The target is ketosteroid isomerase from Pseudomonadota.

Target sequence: MLSRKYVHSQNKEGWLGLFAENGIIEDPIGKSPLDPAGNGHRTPAEREAFWDNNIAKSATVINIHQSYAAGSECANHVTLTIEMDLDGKRFKQEVNGIFTYHVDDAGKLLSLRGYWELEAAAKTLQSCE

Starting binder: SRSESEQIREIMDYAARRAREILRILEEDGGRLSEEERAKLRDRLRKLAMMMKILYEAFGELFDGVDLRELMERVKRQ

Backbone model:
């Protein structure tokens, strides 16, 4: 899974290169503090901002429990373990959910969608110290 | 060990304290800072504000009666 590889290696250019020009990120799907309008991240600039805000400089471990592929789509049941720095203090949380991927004929991502709830992830927040 | 509510409140208090300190610097001393220094402070502030927003929305009952509006409006002006 190239997306997991690029996240684990913090390879921003590789990760952004997976997307079609019109690819959408919805992670999580719907309105949230991470996407107040609930419209997803649809432009190259919006996808770059998503990386910079949510993936960059994080210690994110993606554990894929099960993966199902059908045609040009794939659905993964995963746990993301995310450790982050908040202004000098380290915190960690878990995201448990389903992530789906849809590719075009050239193998580029048309969509990356995360089925999880921010409230549930927030309940796992712990100080690392 | 500490309860879940105590940890969440501690994280919110930490984020709010740090955000207020950064806002004080930007509002009172901002004219003396380079653009690079201001950008770094704004990035720190943005991350703190995001954490506060997440906690407030996820744990509204825990923070009932806590007024973050003025703080968040100050953040938006930066």
């Amino acid at each position: 899974m190239l997306s997991r590889k690029y996240v684990h290696s913090q390879n921003k250019e590789g990760w952004l290169g997976l997307f079609a020009e019109n690819g959408i990120i919805e992670d999580p799907i719907g309105k949230s503090p991470l996407d107040p309008a609930g419209n997803g991240h649809r432009t190259p600039a919006e996808r770059e901002a998503f990386w910079d805000n949510n993936i960059a400089k994080s210690a994110t471990v993606i554990n894929i429990h099960q993966s199902y592929a059908a045609g040009s789509e794939c659905a993964n049941h995963v746990t993301l373990t995310i450790e982050m720095d908040l202004d000098g203090k380290r915190f960690k949380q878990e995201v448990n959910g389903i992530f789906t991927y849809h590719v075009d004929d050239a193998g580029k991502l048309l969509s990356l969608r995360g089925y999880w709830e921010l409230e549930a992830a927030a309940k796992t927040l712990q100080s690392c110290e | 060990s500490r309860s879940e509510s105590e940890q969440i409140r501690e994280i919110m208090d930490y984020a709010a304290r740090r955000a207020r300190e950064i806002l004080r610097i930007l509002e009172e001393d901002g004219g003396r800072l380079s653009e690079e220094e201001r950008a770094k402070l704004r990035d720190r502030l943005r991350k703190l504000a995001m954490m506060m927003k997440i906690l407030y929305e996820a744990f509204g009952e825990l923070f009932d009666g806590v007024d973050l509006r003025e703080l968040m409006e100050r953040v938006k002006r930066q």

Every structure and binding effect described here is computed, and none has been measured.

## Round 1: R46Q + M50N

Binder Arg46 hydrogen-bonds to target Asn53, and binder Met50 rests against target Pro33 and Leu34. What happens when both become neutral amides?

Predicted binding is essentially unchanged, so the starting design remains the incumbent, the best so far. Neither new residue keeps a lasting hold on the target, which suggests that the old contacts contribute little.

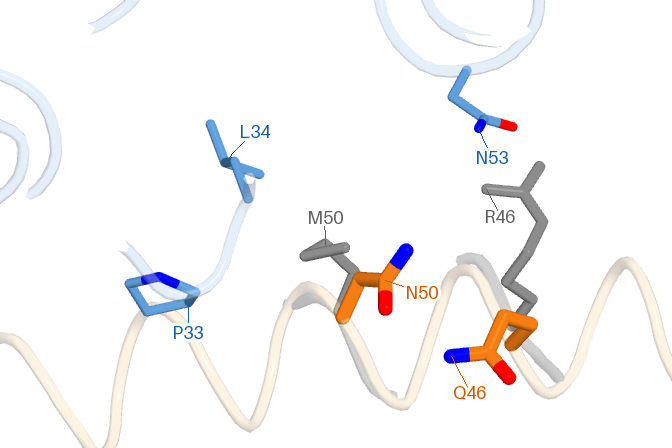
M50N and R46Q near target Pro33, Leu34 and Asn53, with old side chains gray, new ones orange and target residues blue. Dashes in these pictures mark polar contacts in a single prediction; a bond that most other predictions lack is treated as absent in the text.

## Round 2: A15Y + I54Y

Binder Ala15 grazes target Leu86, while binder Ile54 lies against target Pro33 and Leu118. What do tyrosines do here?

The pair is predicted to weaken binding sharply. The modelled complex is too uncertain to read contacts from. Crowding by either ring is possible, but remains a guess.

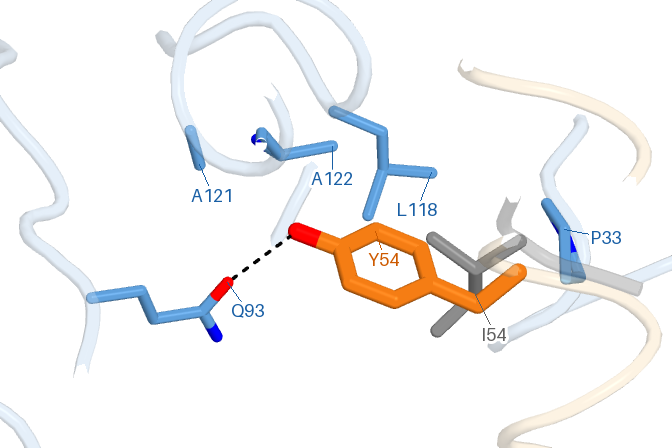
I54Y with target Pro33, Leu118 and Ala122.

## Round 3: Q7R + A58V

Binder Gln7 brushes target Gln126 and Ser127, and binder Ala58 meets target Glu119. How do larger side chains fare?

They are predicted to boost binding, and both enter the incumbent. Arg7 hydrogen-bonds to the backbone of target Lys123 and Leu125 and leans on Gln126. Val58 reaches target Leu118 and Ala122 as well as Glu119. Arginine's long reach to backbone oxygens and valine's added nonpolar surface could each explain the gain.

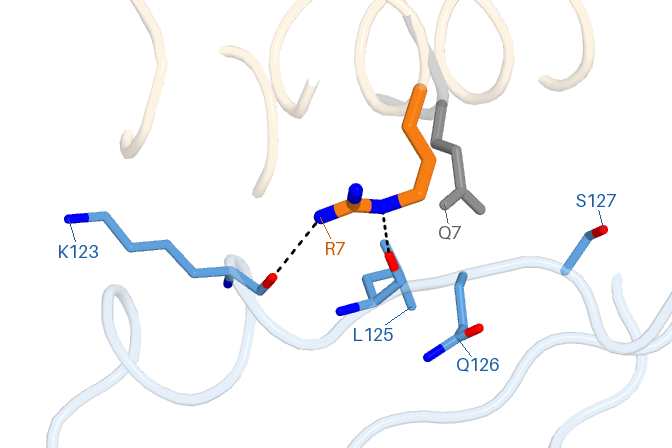
Q7R with target Lys123, Leu125, Gln126 and Ser127.

## Round 4: E4G + F59W

Binder Glu4 skims target Lys123, and Phe59, in a binder loop, covers target Ala122 and Lys123. What comes of shrinking one and enlarging the other?

Together the swaps are predicted to diminish binding, and both are dropped. Gly4 loses touch with the target, while Trp59 finds no new partners. Glycine may loosen the first helix, or the larger ring may fit less well.

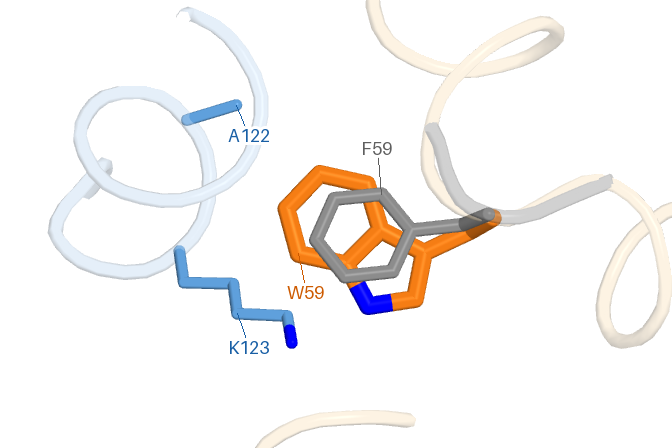
F59W with target Ala122 and Lys123.

## Round 5: K53Y + L55Y

On the binder's second helix, Lys53 makes only glancing contact with target Pro33, as does Leu55 with target Leu125. How does a tyrosine at each position affect binding?

This combination is predicted to weaken it. Tyr53 settles against target Pro33, and Tyr55 contacts target Ala122 and Leu125, hydrogen-bonding to Gln93 and the Ala122 backbone. However, binder Met50 leaves target Pro33 and Leu34, and binder Met51 leaves target Leu125. The rings may win their contacts by shifting the helix.

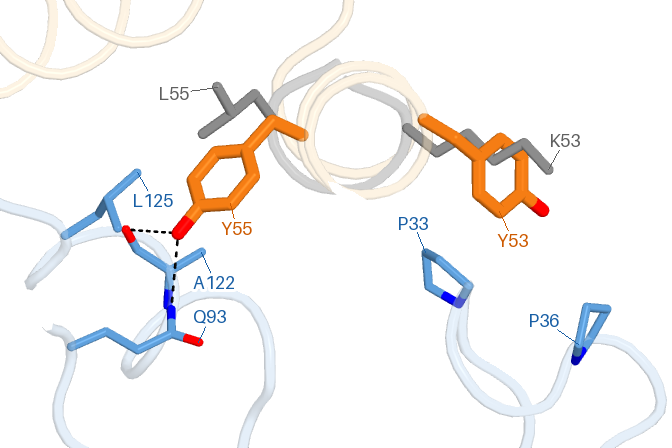
L55Y and K53Y with target Pro33, Gln93, Ala122 and Leu125.

## Round 6: R7F + I11Y

Binder Arg7 bonds to the backbone of target Lys123 and Leu125, and binder Ile11 sits against target Phe91 and Leu125. What if both turn aromatic?

Binding is predicted to diminish. Phe7 lies along target Leu125, Gln126 and Ser127, but its ring cannot replace arginine's hydrogen bonds. Tyr11 trades target Leu125 for Leu86 and Lys89, while binder Tyr14 loses target Phe91 and its bond to the Leu86 backbone. Lost hydrogen bonds and competition between the tyrosines are both plausible causes.

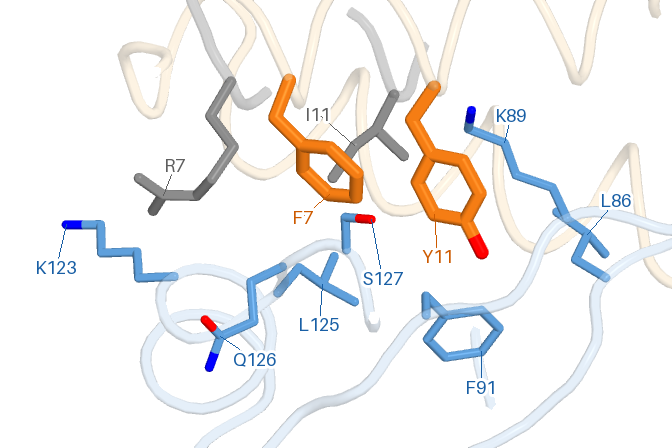
R7F and I11Y with target Leu86, Lys89, Phe91, Lys123 and Leu125.

## Round 7: L55A + V58S

Binder Leu55 just reaches target Leu125, and binder Val58 nestles among target Leu118, Glu119 and Ala122. What follows from trimming both?

The smaller pair is predicted to weaken binding greatly. Ala55 has no stable target partner, and Ser58 retains only target Glu119. The likely cost is lost nonpolar surface, either at the interface or within the binder's own fold.

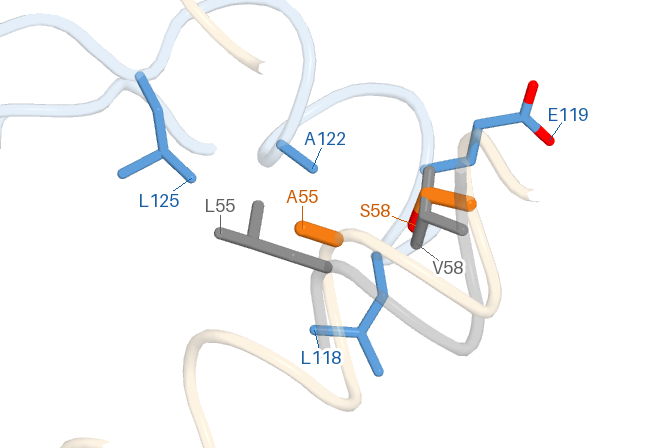
V58S and L55A with target Leu118, Glu119, Ala122 and Leu125.

## Round 8: Y14W + L55Y

Binder Tyr14 lies against target Leu86, Lys89 and Phe91 and hydrogen-bonds to the backbone of Leu86 and Asp87. Binder Leu55 grazes target Leu125. How do bigger side chains perform?

They are predicted to diminish binding severely. Trp14 touches the same target residues but makes neither hydrogen bond, pointing to a role for tyrosine's hydroxyl. Tyr55 again meets target Ala122 and Leu125, and binder Met50 again loses target Pro33 and Leu34, so both swaps may contribute.

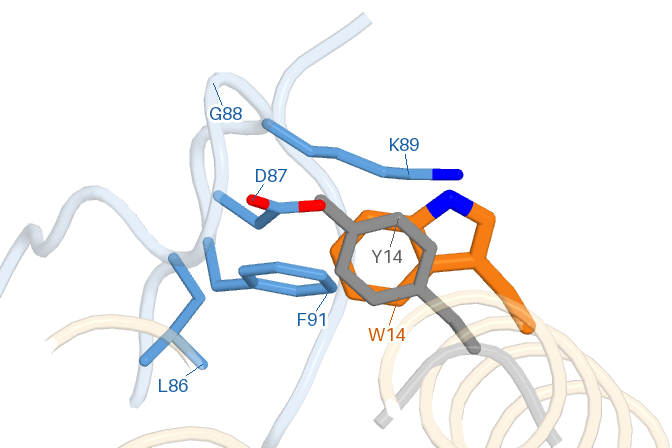
Y14W with target Leu86, Asp87, Lys89 and Phe91.

## Round 9: M51Y + I54E

Binder Met51 spans target Leu86 and Leu125, and binder Ile54 spans target Pro33 and Leu118. What is the effect of adding polar groups here?

Predicted binding weakens dramatically. Tyr51 contacts target Met84 and Leu86 but gives up Leu125. Glu54 loses target Leu118 and scarcely reaches Pro33. A charge probably suits this nonpolar patch poorly, though the rigid ring could also disturb the fit.

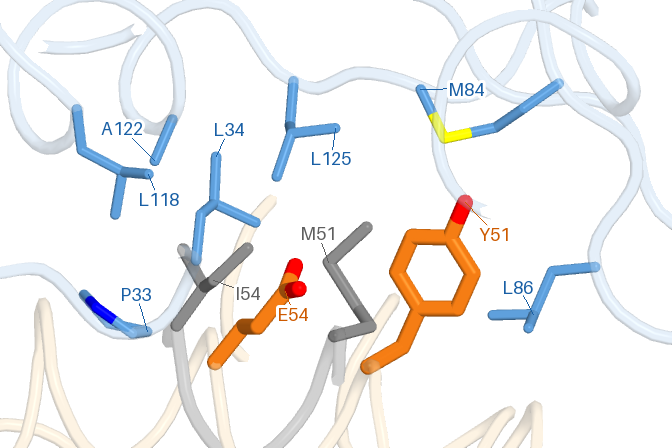
M51Y and I54E with target Pro33, Met84, Leu86, Leu118 and Leu125.

## Round 10: M50L + E57W

Binder Met50 and Glu57 both touch target Pro33, and Met50 also reaches target Leu34. What do leucine and tryptophan bring?

Predicted binding holds about level, and the incumbent stays. Leu50 keeps only target Leu34, while Trp57 spreads over target Ser32, Pro33 and Leu118. Binder Asp43 also gains a salt bridge to target Lys57. Gains and losses may cancel, but the contacts leave this unresolved.

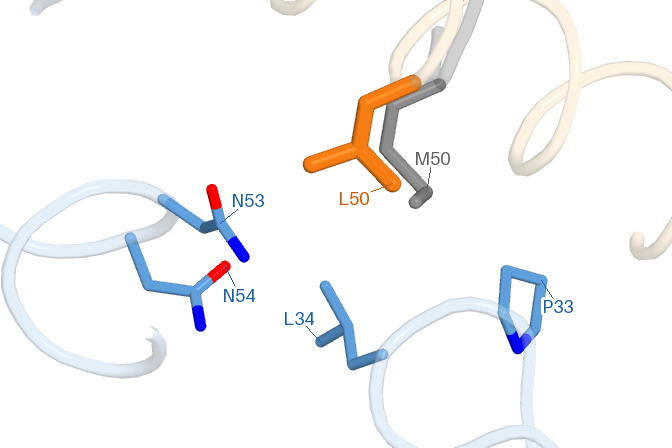
M50L with target Pro33 and Leu34.

## Round 11: R18P + M51F

Arg18, in the binder's first helix, forms a salt bridge with target Asp87. Binder Met51 lies against target Leu86 and Leu125. How do proline and phenylalanine compare?

The swaps are predicted to weaken binding by a wide margin. Phe51 keeps methionine's partners, but Pro18 loses the salt bridge, and binder Tyr14 loses both bonds to the target backbone. Proline tends to distort helices, which could explain why the damage spreads, although Phe51 may share the blame.

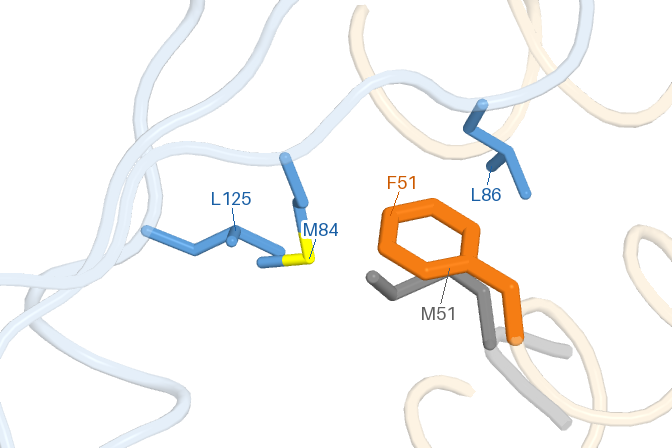
M51F with target Met84, Leu86 and Leu125.

## Round 12: E4L + E57Y

Binder Glu4 brushes target Lys123, and binder Glu57 rests on target Pro33. What happens when both give up their charge?

This pair is predicted to strengthen binding, and both swaps join the incumbent. Leu4 lies against target Lys123, whose long side chain is largely hydrocarbon. Tyr57 covers target Pro33 and Leu118, and aromatic rings often stack well on proline. Either or both may help by burying more nonpolar surface.

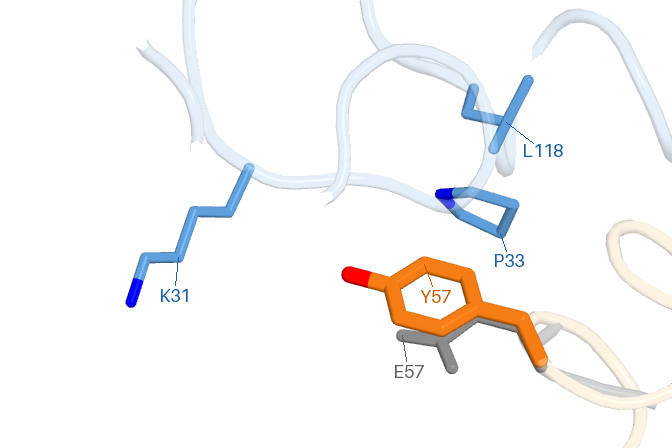
E57Y with target Lys31, Pro33 and Leu118.

## Round 13: L23V + R46Q

Binder Leu23 makes no lasting contact with the target, and binder Arg46 now only skims target Asn53. Does shortening them matter?

The predicted effect is negligible, so neither swap is kept. Val23 and Gln46 both stay clear of the target, consistent with positions that carry little of the interface.

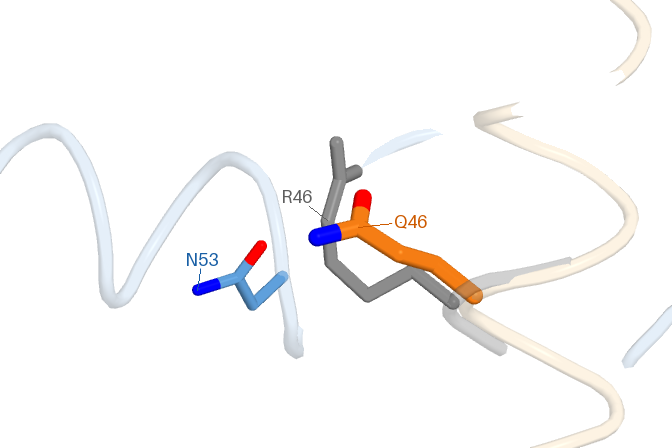
R46Q with target Asn53.

## Round 14: R18F + R46K

Binder Arg18 pairs with target Asp87, while binder Arg46 grazes target Asn53. What comes of replacing both arginines?

Binding is predicted to diminish steeply. Phe18 still touches target Asp87 but has no charge to offer it, and binder Leu48 loses that residue. Lys46 gains a hydrogen bond to target Asn53. Since position 46 tolerates glutamine, the missing salt bridge is the likelier cause.

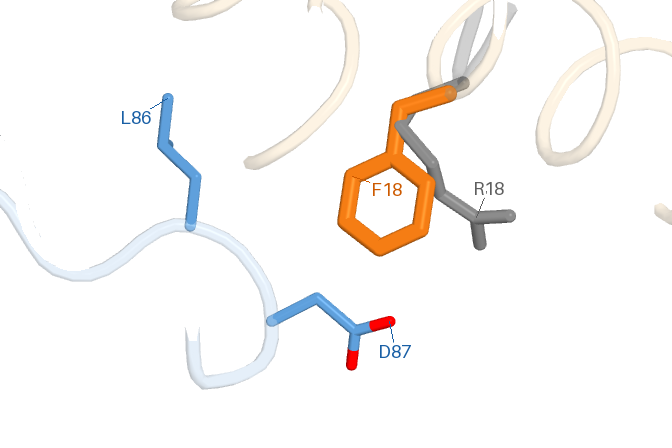
R18F with target Leu86 and Asp87.

## Round 15: R46Q + K53R

Binder Arg46 and Lys53 make only light contact, with target Asn53 and Pro33 respectively. How do glutamine and arginine fare in their place?

They leave predicted binding much as it is, and the incumbent stands. Gln46 again lacks a target partner, and Arg53 brushes target Pro33 as lysine does. Keeping a long, positive side chain at position 53 apparently changes little.

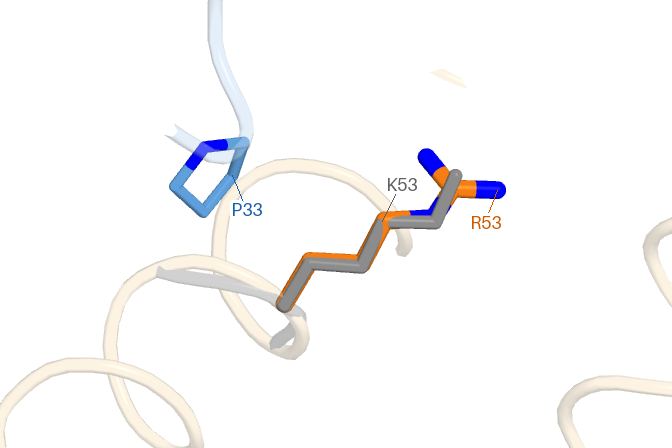
K53R with target Pro33.

## Round 16: R18E + Y57W

Binder Arg18 forms its salt bridge with target Asp87, and binder Tyr57 covers target Pro33 and Leu118. What do a reversed charge and a larger ring do?

They are predicted to weaken binding and are not kept. Trp57 retains tyrosine's partners, but Glu18 leaves the target, plausibly repelled by Asp87. Binder Tyr14 also loses its bond to that residue's backbone. Binder Arg44 picks up contacts with target Leu86 and Asp87, which may cushion the loss.

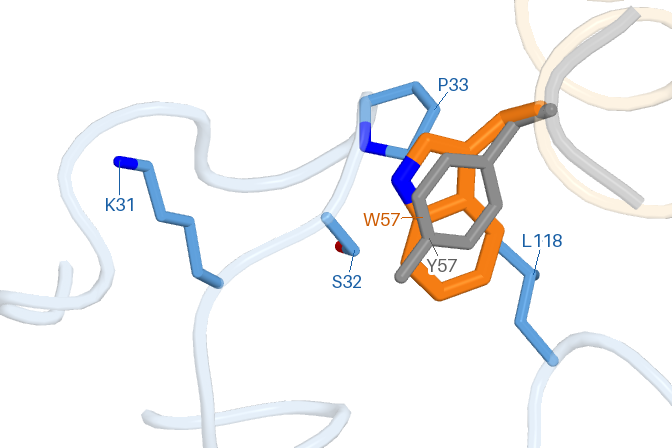
Y57W with target Lys31, Ser32, Pro33 and Leu118.

## The final design

The best design comes from round 12 and carries E4L + Q7R + E57Y + A58V. It is predicted to bind far more strongly than the starting design, and its interface is modelled with confidence.

Final binder: SRSLSERIREIMDYAARRAREILRILEEDGGRLSEEERAKLRDRLRKLAMMMKILYYVFGELFDGVDLRELMERVKRQ

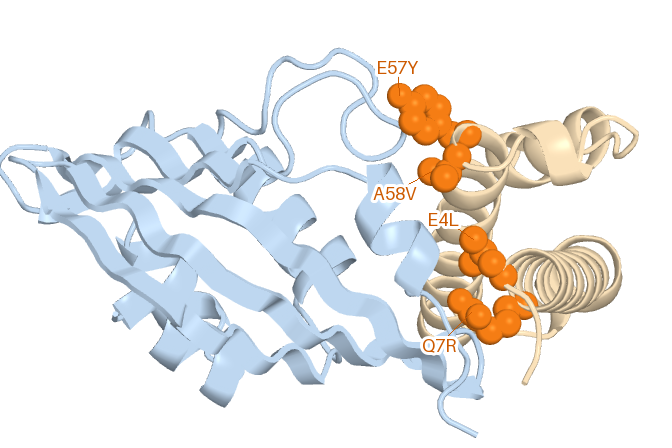
The whole final complex, with the target pale blue, the binder pale orange and the side chains that differ from the start as orange spheres.

## What this target wants

Because the swaps come in pairs, preferences at single positions are inferences. On the binder's first helix, the predictions favor polar groups with specific partners: Arg18 for the charge of target Asp87, Tyr14 for the backbone of target Leu86 and Asp87, and Arg7 for the backbone of target Lys123 and Leu125.

Elsewhere they favor nonpolar side chains of moderate size. Binder Ile11, Leu48 and Met51 together cover target Leu86, Phe91 and Leu125, while binder Ile54 and Val58 share target Leu118. Around these, binder Tyr57 supplies a ring for target Pro33, and binder Leu4 and Phe59 lie against target Lys123. Binder positions 23, 46 and 50 appear more forgiving.

The predictions argue against losing the positive charge at binder position 18, placing a charge at 54, or trimming 55 and 58 together. They also disfavor the designs with aromatic rings introduced at 11, 51, 54 or 55, where any new contacts may come at the expense of existing ones.